# Substitutions in a nanobody directed at phosphocarrier protein HPr

Target, phosphocarrier protein HPr: MYSKEVIVRNKTGIHARPATMFVKMASSFTSDISIEKDGKQANCKSLINILSMGITKDCKIKISADGFDEEKAVSELVKMVEAKFGEA

Starting nanobody, numbered sequentially along the chain: EVQLVESGGGVVQPGGSLRLSCAASGFTIGDYVLYWYRQAAGIERELIASILDNGNIDYVDSVKGRFTISRDNSENTMYLQMNSLRAEDTGLYYCAALDPDDPDYDDLLYWGQGTLVTVSS

In silico complex, binder last:
Amino acid sequence: MYSKEVIVRNKTGIHARPATMFVKMASSFTSDISIEKDGKQANCKSLINILSMGITKDCKIKISADGFDEEKAVSELVKMVEAKFGEA
Amino acid sequence: EVQLVESGGGVVQPGGSLRLSCAASGFTIGDYVLYWYRQAAGIERELIASILDNGNIDYVDSVKGRFTISRDNSENTMYLQMNSLRAEDTGLYYCAALDPDDPDYDDLLYWGQGTLVTVSS
Repeated sequence: MYSKEVIVRNKTGIHARPATMFVKMASSFTSDISIEKDGKQANCKSLINILSMGITKDCKIKISADGFDEEKAVSELVKMVEAKFGEA
Repeated sequence: EVQLVESGGGVVQPGGSLRLSCAASGFTIGDYVLYWYRQAAGIERELIASILDNGNIDYVDSVKGRFTISRDNSENTMYLQMNSLRAEDTGLYYCAALDPDDPDYDDLLYWGQGTLVTVSS
């Protein structure tokens, strides 16, 4: 298992288009991938689960993965968050 | 102009089936994220099924195993097959779409007008 914390800084948070980008990338990895905010967890390969998290700007989240590609999965998802999903 | 038109709603008895259609124009449905929402009276709209542009499908637990989302790119139409219908499935069903590649960042989905499903004994 591999985990990293990151703060969401894009204005829309993880909703709509950012959520779609996040789920699509997570689904490209074989590891089990979860996201945690304030003790609530969601499956990163489920769009409905991710949207239910209500993740907004300035939220601290923890991304965790367990599997063969766990480090790459977490690293790429954290990079996406740090790049603000391509938002200004 | 992006448009979505739902059809196939009606009155059905518990345990029955309906197939909803969402005909799209102004875009190619295979390039968009597609959704089914439903709204019972006095309740907020609930996302119940999604199909991503890459084909990944997800459902809310209350409809898993009973509802099937699909799309037919040649007809530019999305479907929702609803089986084993229950009284709590009664509501107005909407299709919605999102362009995943458009950097115009508001959270707005394109919405249809809705089609009514009534499950009553």

All structures and outcomes described here come from computation, and none has been measured experimentally.

## 1. G30S and D53G

In the starting design, the first reference, binder D53 in CDR2 forms a salt bridge with target K24, while G30 in CDR1 has no stable contact. All told, the mutant is predicted to bind more weakly.

Neither new residue engages HPr. Binder L52 gains contact with target T20, but binder D58 loses its hydrogen bond to the backbone of target L47. The missing salt bridge is the likeliest cause, although the two substitutions are not tested separately.

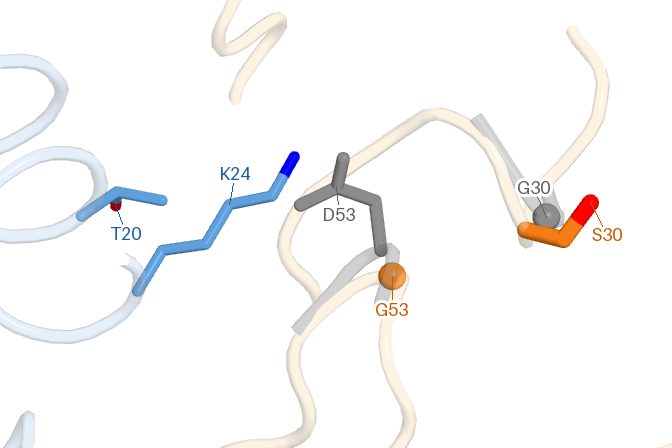
D53G and G30S with target T20 and K24, showing old side chains in gray, new ones in orange and target residues in blue. Dashes in these pictures mark polar contacts in a single prediction; the text goes by what most predictions agree on, which may be fewer bonds.

## 2. S50W and D99W

Binder S50 in CDR2 grazes target L47 and I48, and binder D99 in CDR3 lightly touches target R17. Carrying both tryptophans, the binder is expected to bind worse than the reference.

It adopts a different pose, with W50 against target T20 and K24 and a backbone hydrogen bond between W99 and target H15. The original arrangement may lack room for one or both rings.

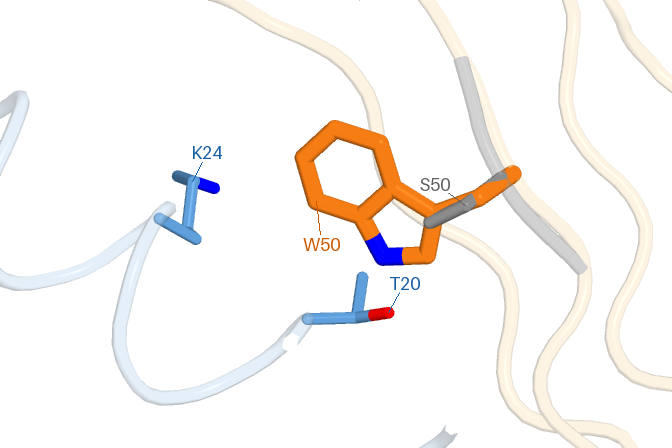
S50W with target T20 and K24, the old binder superimposed on the new pose.

## 3. L98Y

Binder L98 in CDR3 rests against target A16 and R17. The computed verdict on tyrosine here is detrimental.

Y98 keeps the contact with R17 but not with A16. Target L47 gains packing from binder Y35 and loses its backbone hydrogen bond with binder D58. Leucine probably fits this helical surface better than a long, flat ring does.

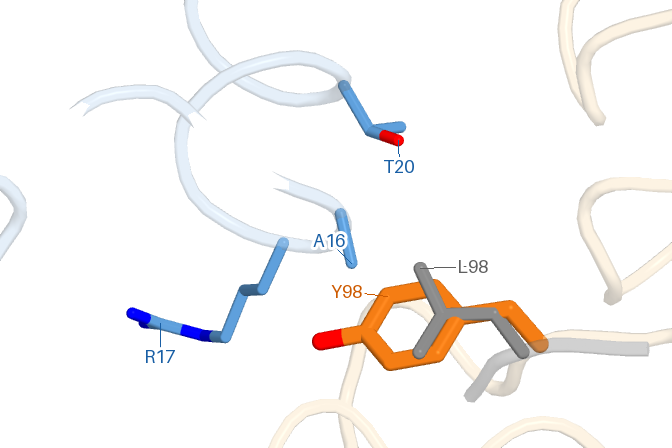
L98Y with target A16, R17 and T20.

## 4. N56I

Binder N56 in CDR2 makes a hydrogen bond to target S27. In short, the prediction for N56I is better binding, and this mutant becomes the reference.

I56 only brushes S27, while binder N54 now packs against target K24. The hydrogen bond thus appears dispensable, perhaps because water can satisfy the serine equally well, and the gain may come from the loop settling against K24.

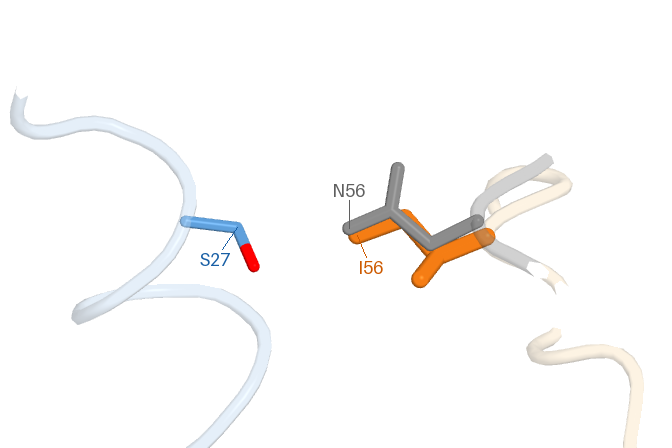
N56I with target S27.

## 5. I29V and Y105R

Neither binder I29 in CDR1 nor Y105 in CDR3 has a persistent contact with HPr. In this binder, the pair boosts predicted binding, and both substitutions join the reference.

V29 and R105 likewise have no lasting target partner, and binder L52 loses contact with target L47. The contacts do not explain the gain, which cannot be assigned to either substitution.

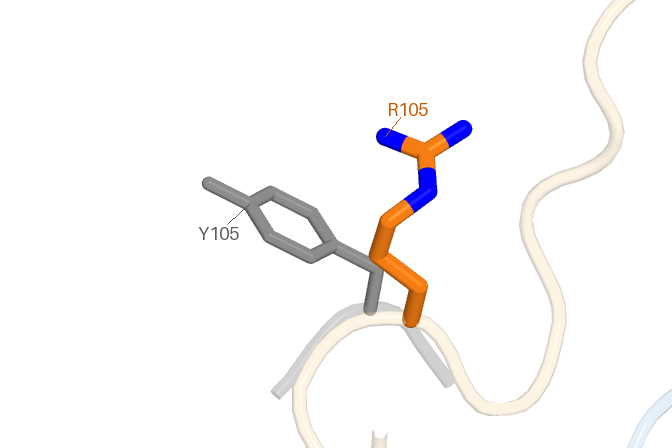
Y105R, with no target residue near enough to be drawn.

## 6. D58Y and D106R

Binder D58 in CDR2 lies against target S46 and I48 and hydrogen-bonds to S46 and the backbone of target L47 and I48. Binder D106 in CDR3 contacts target T12, R17, P18 and the similarly charged E87, holding R17 through a salt bridge and a hydrogen bond between backbones. All told, the mutant is predicted to bind far more weakly.

No reliable pose emerges. Tyrosine is unlikely to reproduce the compact hydrogen bonding of aspartate, and arginine could repel target R17, so either might be responsible.

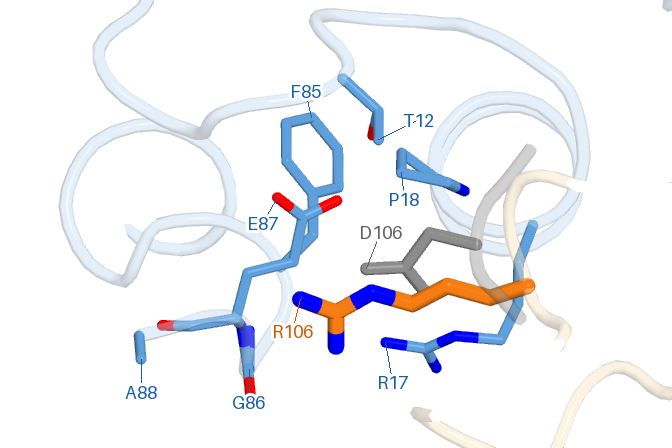
D106R overlaid on the earlier pose, with target residues including T12, R17, P18 and E87.

## 7. D53Y and P100Y

Binder D53 packs against target K24 and pairs with its charge, while binder P100 in CDR3 makes a backbone hydrogen bond to target R17. Carrying these tyrosines, the binder is expected to bind far worse than the reference.

Its placement is too uncertain to assign contacts. As with D53G, an acidic partner for K24 disappears, and removing proline may also loosen CDR3.

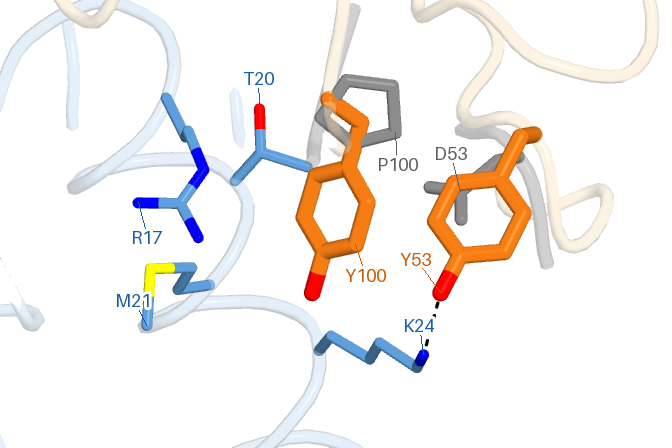
P100Y and D53Y with target R17, T20, M21 and K24.

## 8. N54Y and D102Y

Binder N54 in CDR2 sits against target K24, and binder D102 in CDR3 just reaches target R17. The computed verdict on this pair is strongly detrimental.

The complex cannot be modelled with confidence. Crowding beside K24 and the loss of negative charge near R17 are both plausible causes.

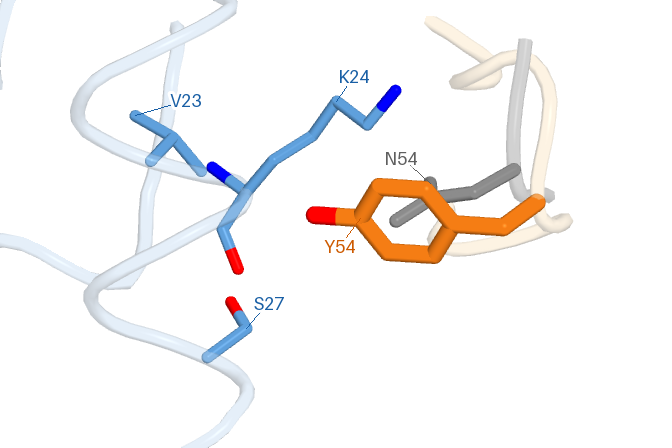
N54Y with target V23, K24 and S27.

## 9. S50V

Binder S50, in marginal contact with target L47 and I48, becomes valine. In brief, the prediction is essentially no change in binding, and the reference keeps serine.

V50 packs against both hydrophobic residues, and binder V60 reaches target I48. Binder L52 exchanges target V23 for target K24 and L47. The added packing may be offset by this rearrangement, a reminder that more contacts need not make a better interface.

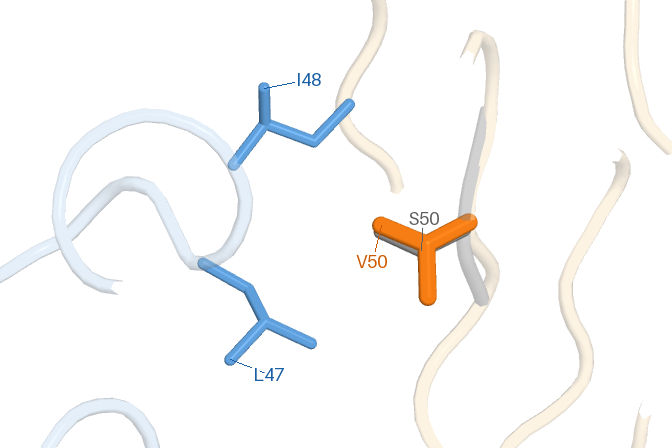
S50V with target L47 and I48.

## 10. P103Y

Binder P103 in CDR3 makes only glancing contact with target R17. In this binder, P103Y does not appreciably alter predicted binding and is not retained.

Y103 lies against target R17 and G86, while binder D106 loses contact with target P18. The position seems to accommodate a ring, with gain and loss roughly cancelling.

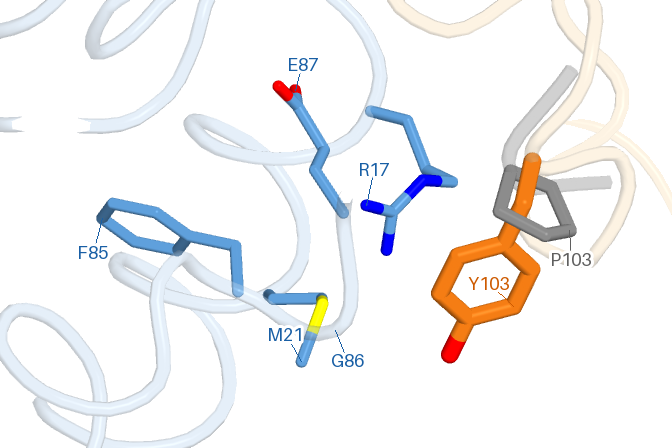
P103Y with target R17, M21, F85, G86 and E87.

## 11. D106I

Binder D106, salt-bridged to target R17 and close to target T12, P18 and E87, is now replaced alone. All told, the D106I mutant is predicted to bind more weakly.

Isoleucine preserves the packing and the hydrogen bond between backbones, but removes both the salt bridge and the like-charge pairing with E87. Relieving that repulsion apparently does not compensate for placing a nonpolar side chain between two charged residues.

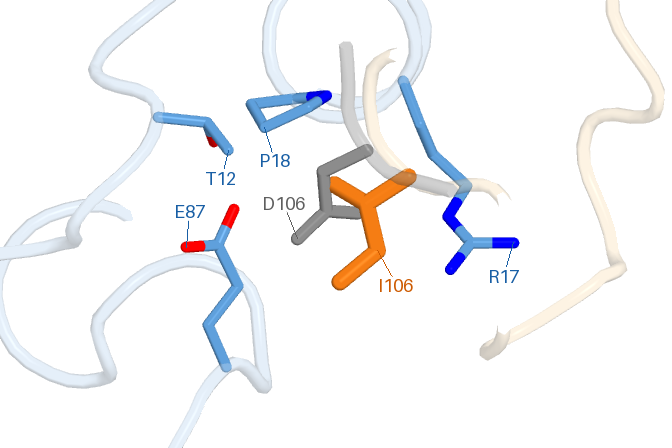
D106I with target T12, R17, P18 and E87.

## 12. N54R and D99Y

Binder N54 leans on target K24, and binder D99 skims target R17. Carrying N54R and D99Y, the binder is expected to bind far worse than the reference.

Both positions keep their contacts. Binder D101 even gains a salt bridge with target K24, and binder L52 adds packing against target K24 and L47, so the contacts do not account for the loss. A large, positive residue beside K24 may be unfavorable, as may an aromatic ring at binder position 99.

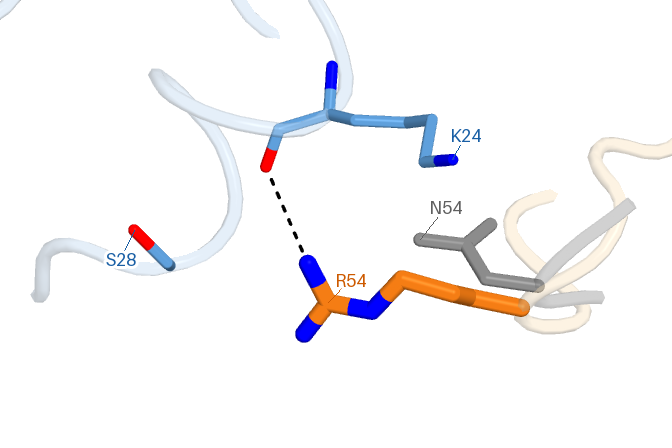
N54R with target K24 and S28.

## 13. L52K and D58L

Binder L52 in CDR2 covers target V23, and binder D58 hydrogen-bonds to the target segment from S46 to I48. The computed verdict on these substitutions is severely detrimental.

No dependable binding geometry is obtained. A leucine side chain cannot accept hydrogen bonds, and lysine brings charge to a hydrophobic contact, so both are plausible liabilities.

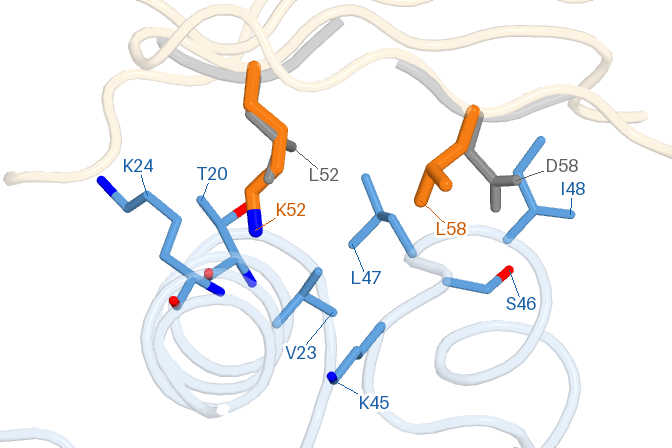
D58L and L52K overlaid on the earlier pose, with target residues including V23, S46, L47 and I48.

## 14. S50Y

Tyrosine replaces binder S50, which scarcely reaches target L47 and I48. In short, the prediction is much worse binding.

Y50 packs against both and hydrogen-bonds to the backbone of target L47, while binder V60 meets target I48. However, binder L52 leaves target V23, binder N54 leaves target K24, and binder D58 loses its hydrogen bond to target S46. Given that valine is tolerated and the tryptophan-containing mutant changes pose, a large ring here probably pushes CDR2 out of position.

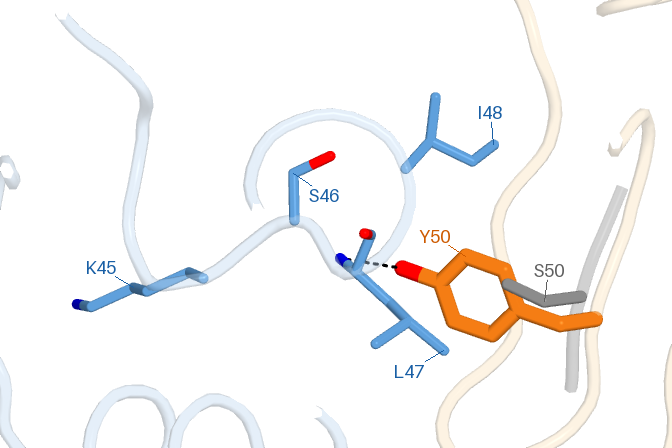
S50Y with target K45, S46, L47 and I48.

## 15. D99Q and D106N

Binder D99 grazes target R17, while binder D106 forms a salt bridge with that arginine but sits near the negative charge of target E87. In this binder, the two amides boost predicted binding, and the mutant becomes the reference.

Q99 still touches R17 only lightly. N106 retains the packing and backbone hydrogen bond, and replaces the salt bridge with hydrogen bonds to both R17 and E87. Unlike isoleucine, asparagine plausibly relieves the repulsion while still offering polar partners, although D99Q may also contribute.

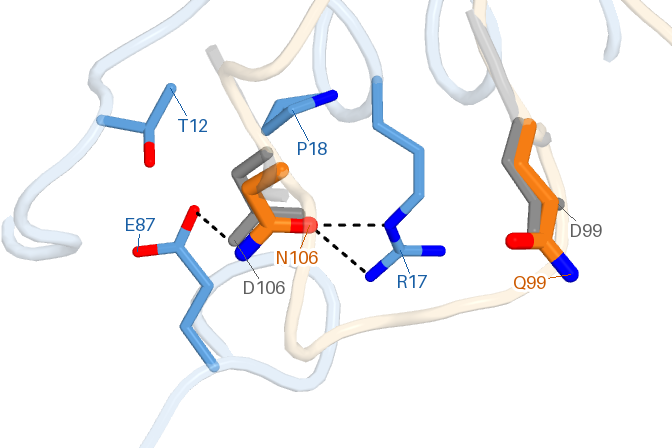
D106N and D99Q with target T12, R17, P18 and E87.

## 16. D58W and P103Q

Binder D58 hydrogen-bonds to target S46, L47 and I48, whereas binder P103 only brushes target R17 and G86. All told, the mutant is predicted to bind far more weakly, and the reference stands.

The pose is uncertain. Because position 103 tolerates tyrosine and every mutant lacking D58 fares very poorly, D58W is the likelier cause, though it is not isolated.

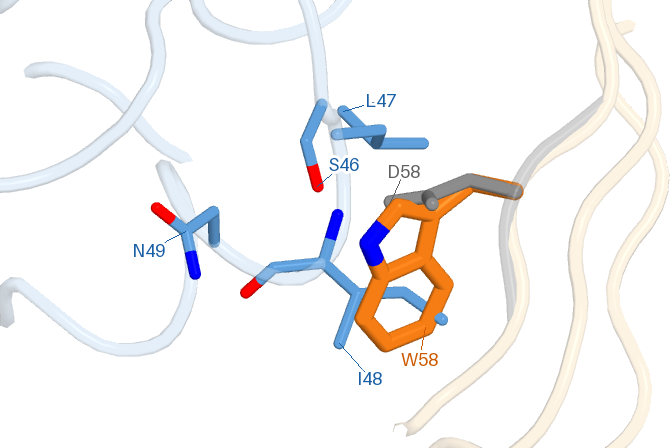
D58W overlaid on the earlier pose, with target S46, L47, I48 and N49.

## The resulting design

The best design of the series is mutant 15, which carries I29V, N56I, D99Q, Y105R and D106N. It is predicted to bind far better than the starting nanobody, and its interface is modelled with confidence.

Final sequence: EVQLVESGGGVVQPGGSLRLSCAASGFTVGDYVLYWYRQAAGIERELIASILDNGIIDYVDSVKGRFTISRDNSENTMYLQMNSLRAEDTGLYYCAALQPDDPDRNDLLYWGQGTLVTVSS

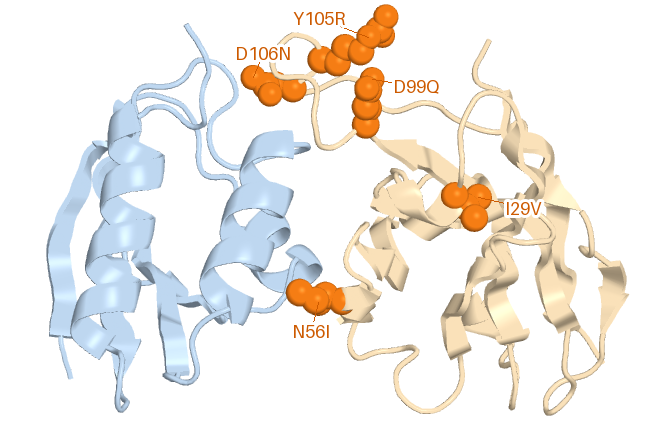
The final complex, with HPr in pale blue, the binder in pale orange and side chains that differ from the start as orange spheres.

## What the predictions favor against HPr

The predictions favor a small hydrogen-bond acceptor, aspartate, at binder position 58, facing target S46 and the backbone of target L47 and I48. Beside target K24, they favor an acid at binder position 53 and a compact, neutral asparagine at 54. These preferences are inferred from double mutants.

Around target R17, the modelled interface rests on CDR3. Leucine is preferred to tyrosine at binder position 98, and binder P100 and D102 supply backbone hydrogen bonds. Position 106 appears best served by a small polar side chain, such as asparagine, that can engage both target R17 and E87.

Aliphatic residues provide further packing: binder V33 against target T20, binder L52 against target T20 and V23, and the binder's framework L47 against target I48. Isoleucine is favored over asparagine at binder position 56, while serine and valine serve about equally at 50.

The predictions disfavor large rings at binder position 50, a nonpolar residue at 106, and combinations that remove D53 or D58 or enlarge residue 54. Overall, they favor modestly sized side chains that preserve the polar contacts of CDR2 and CDR3 over bulky ones that gain contacts at their neighbors' expense.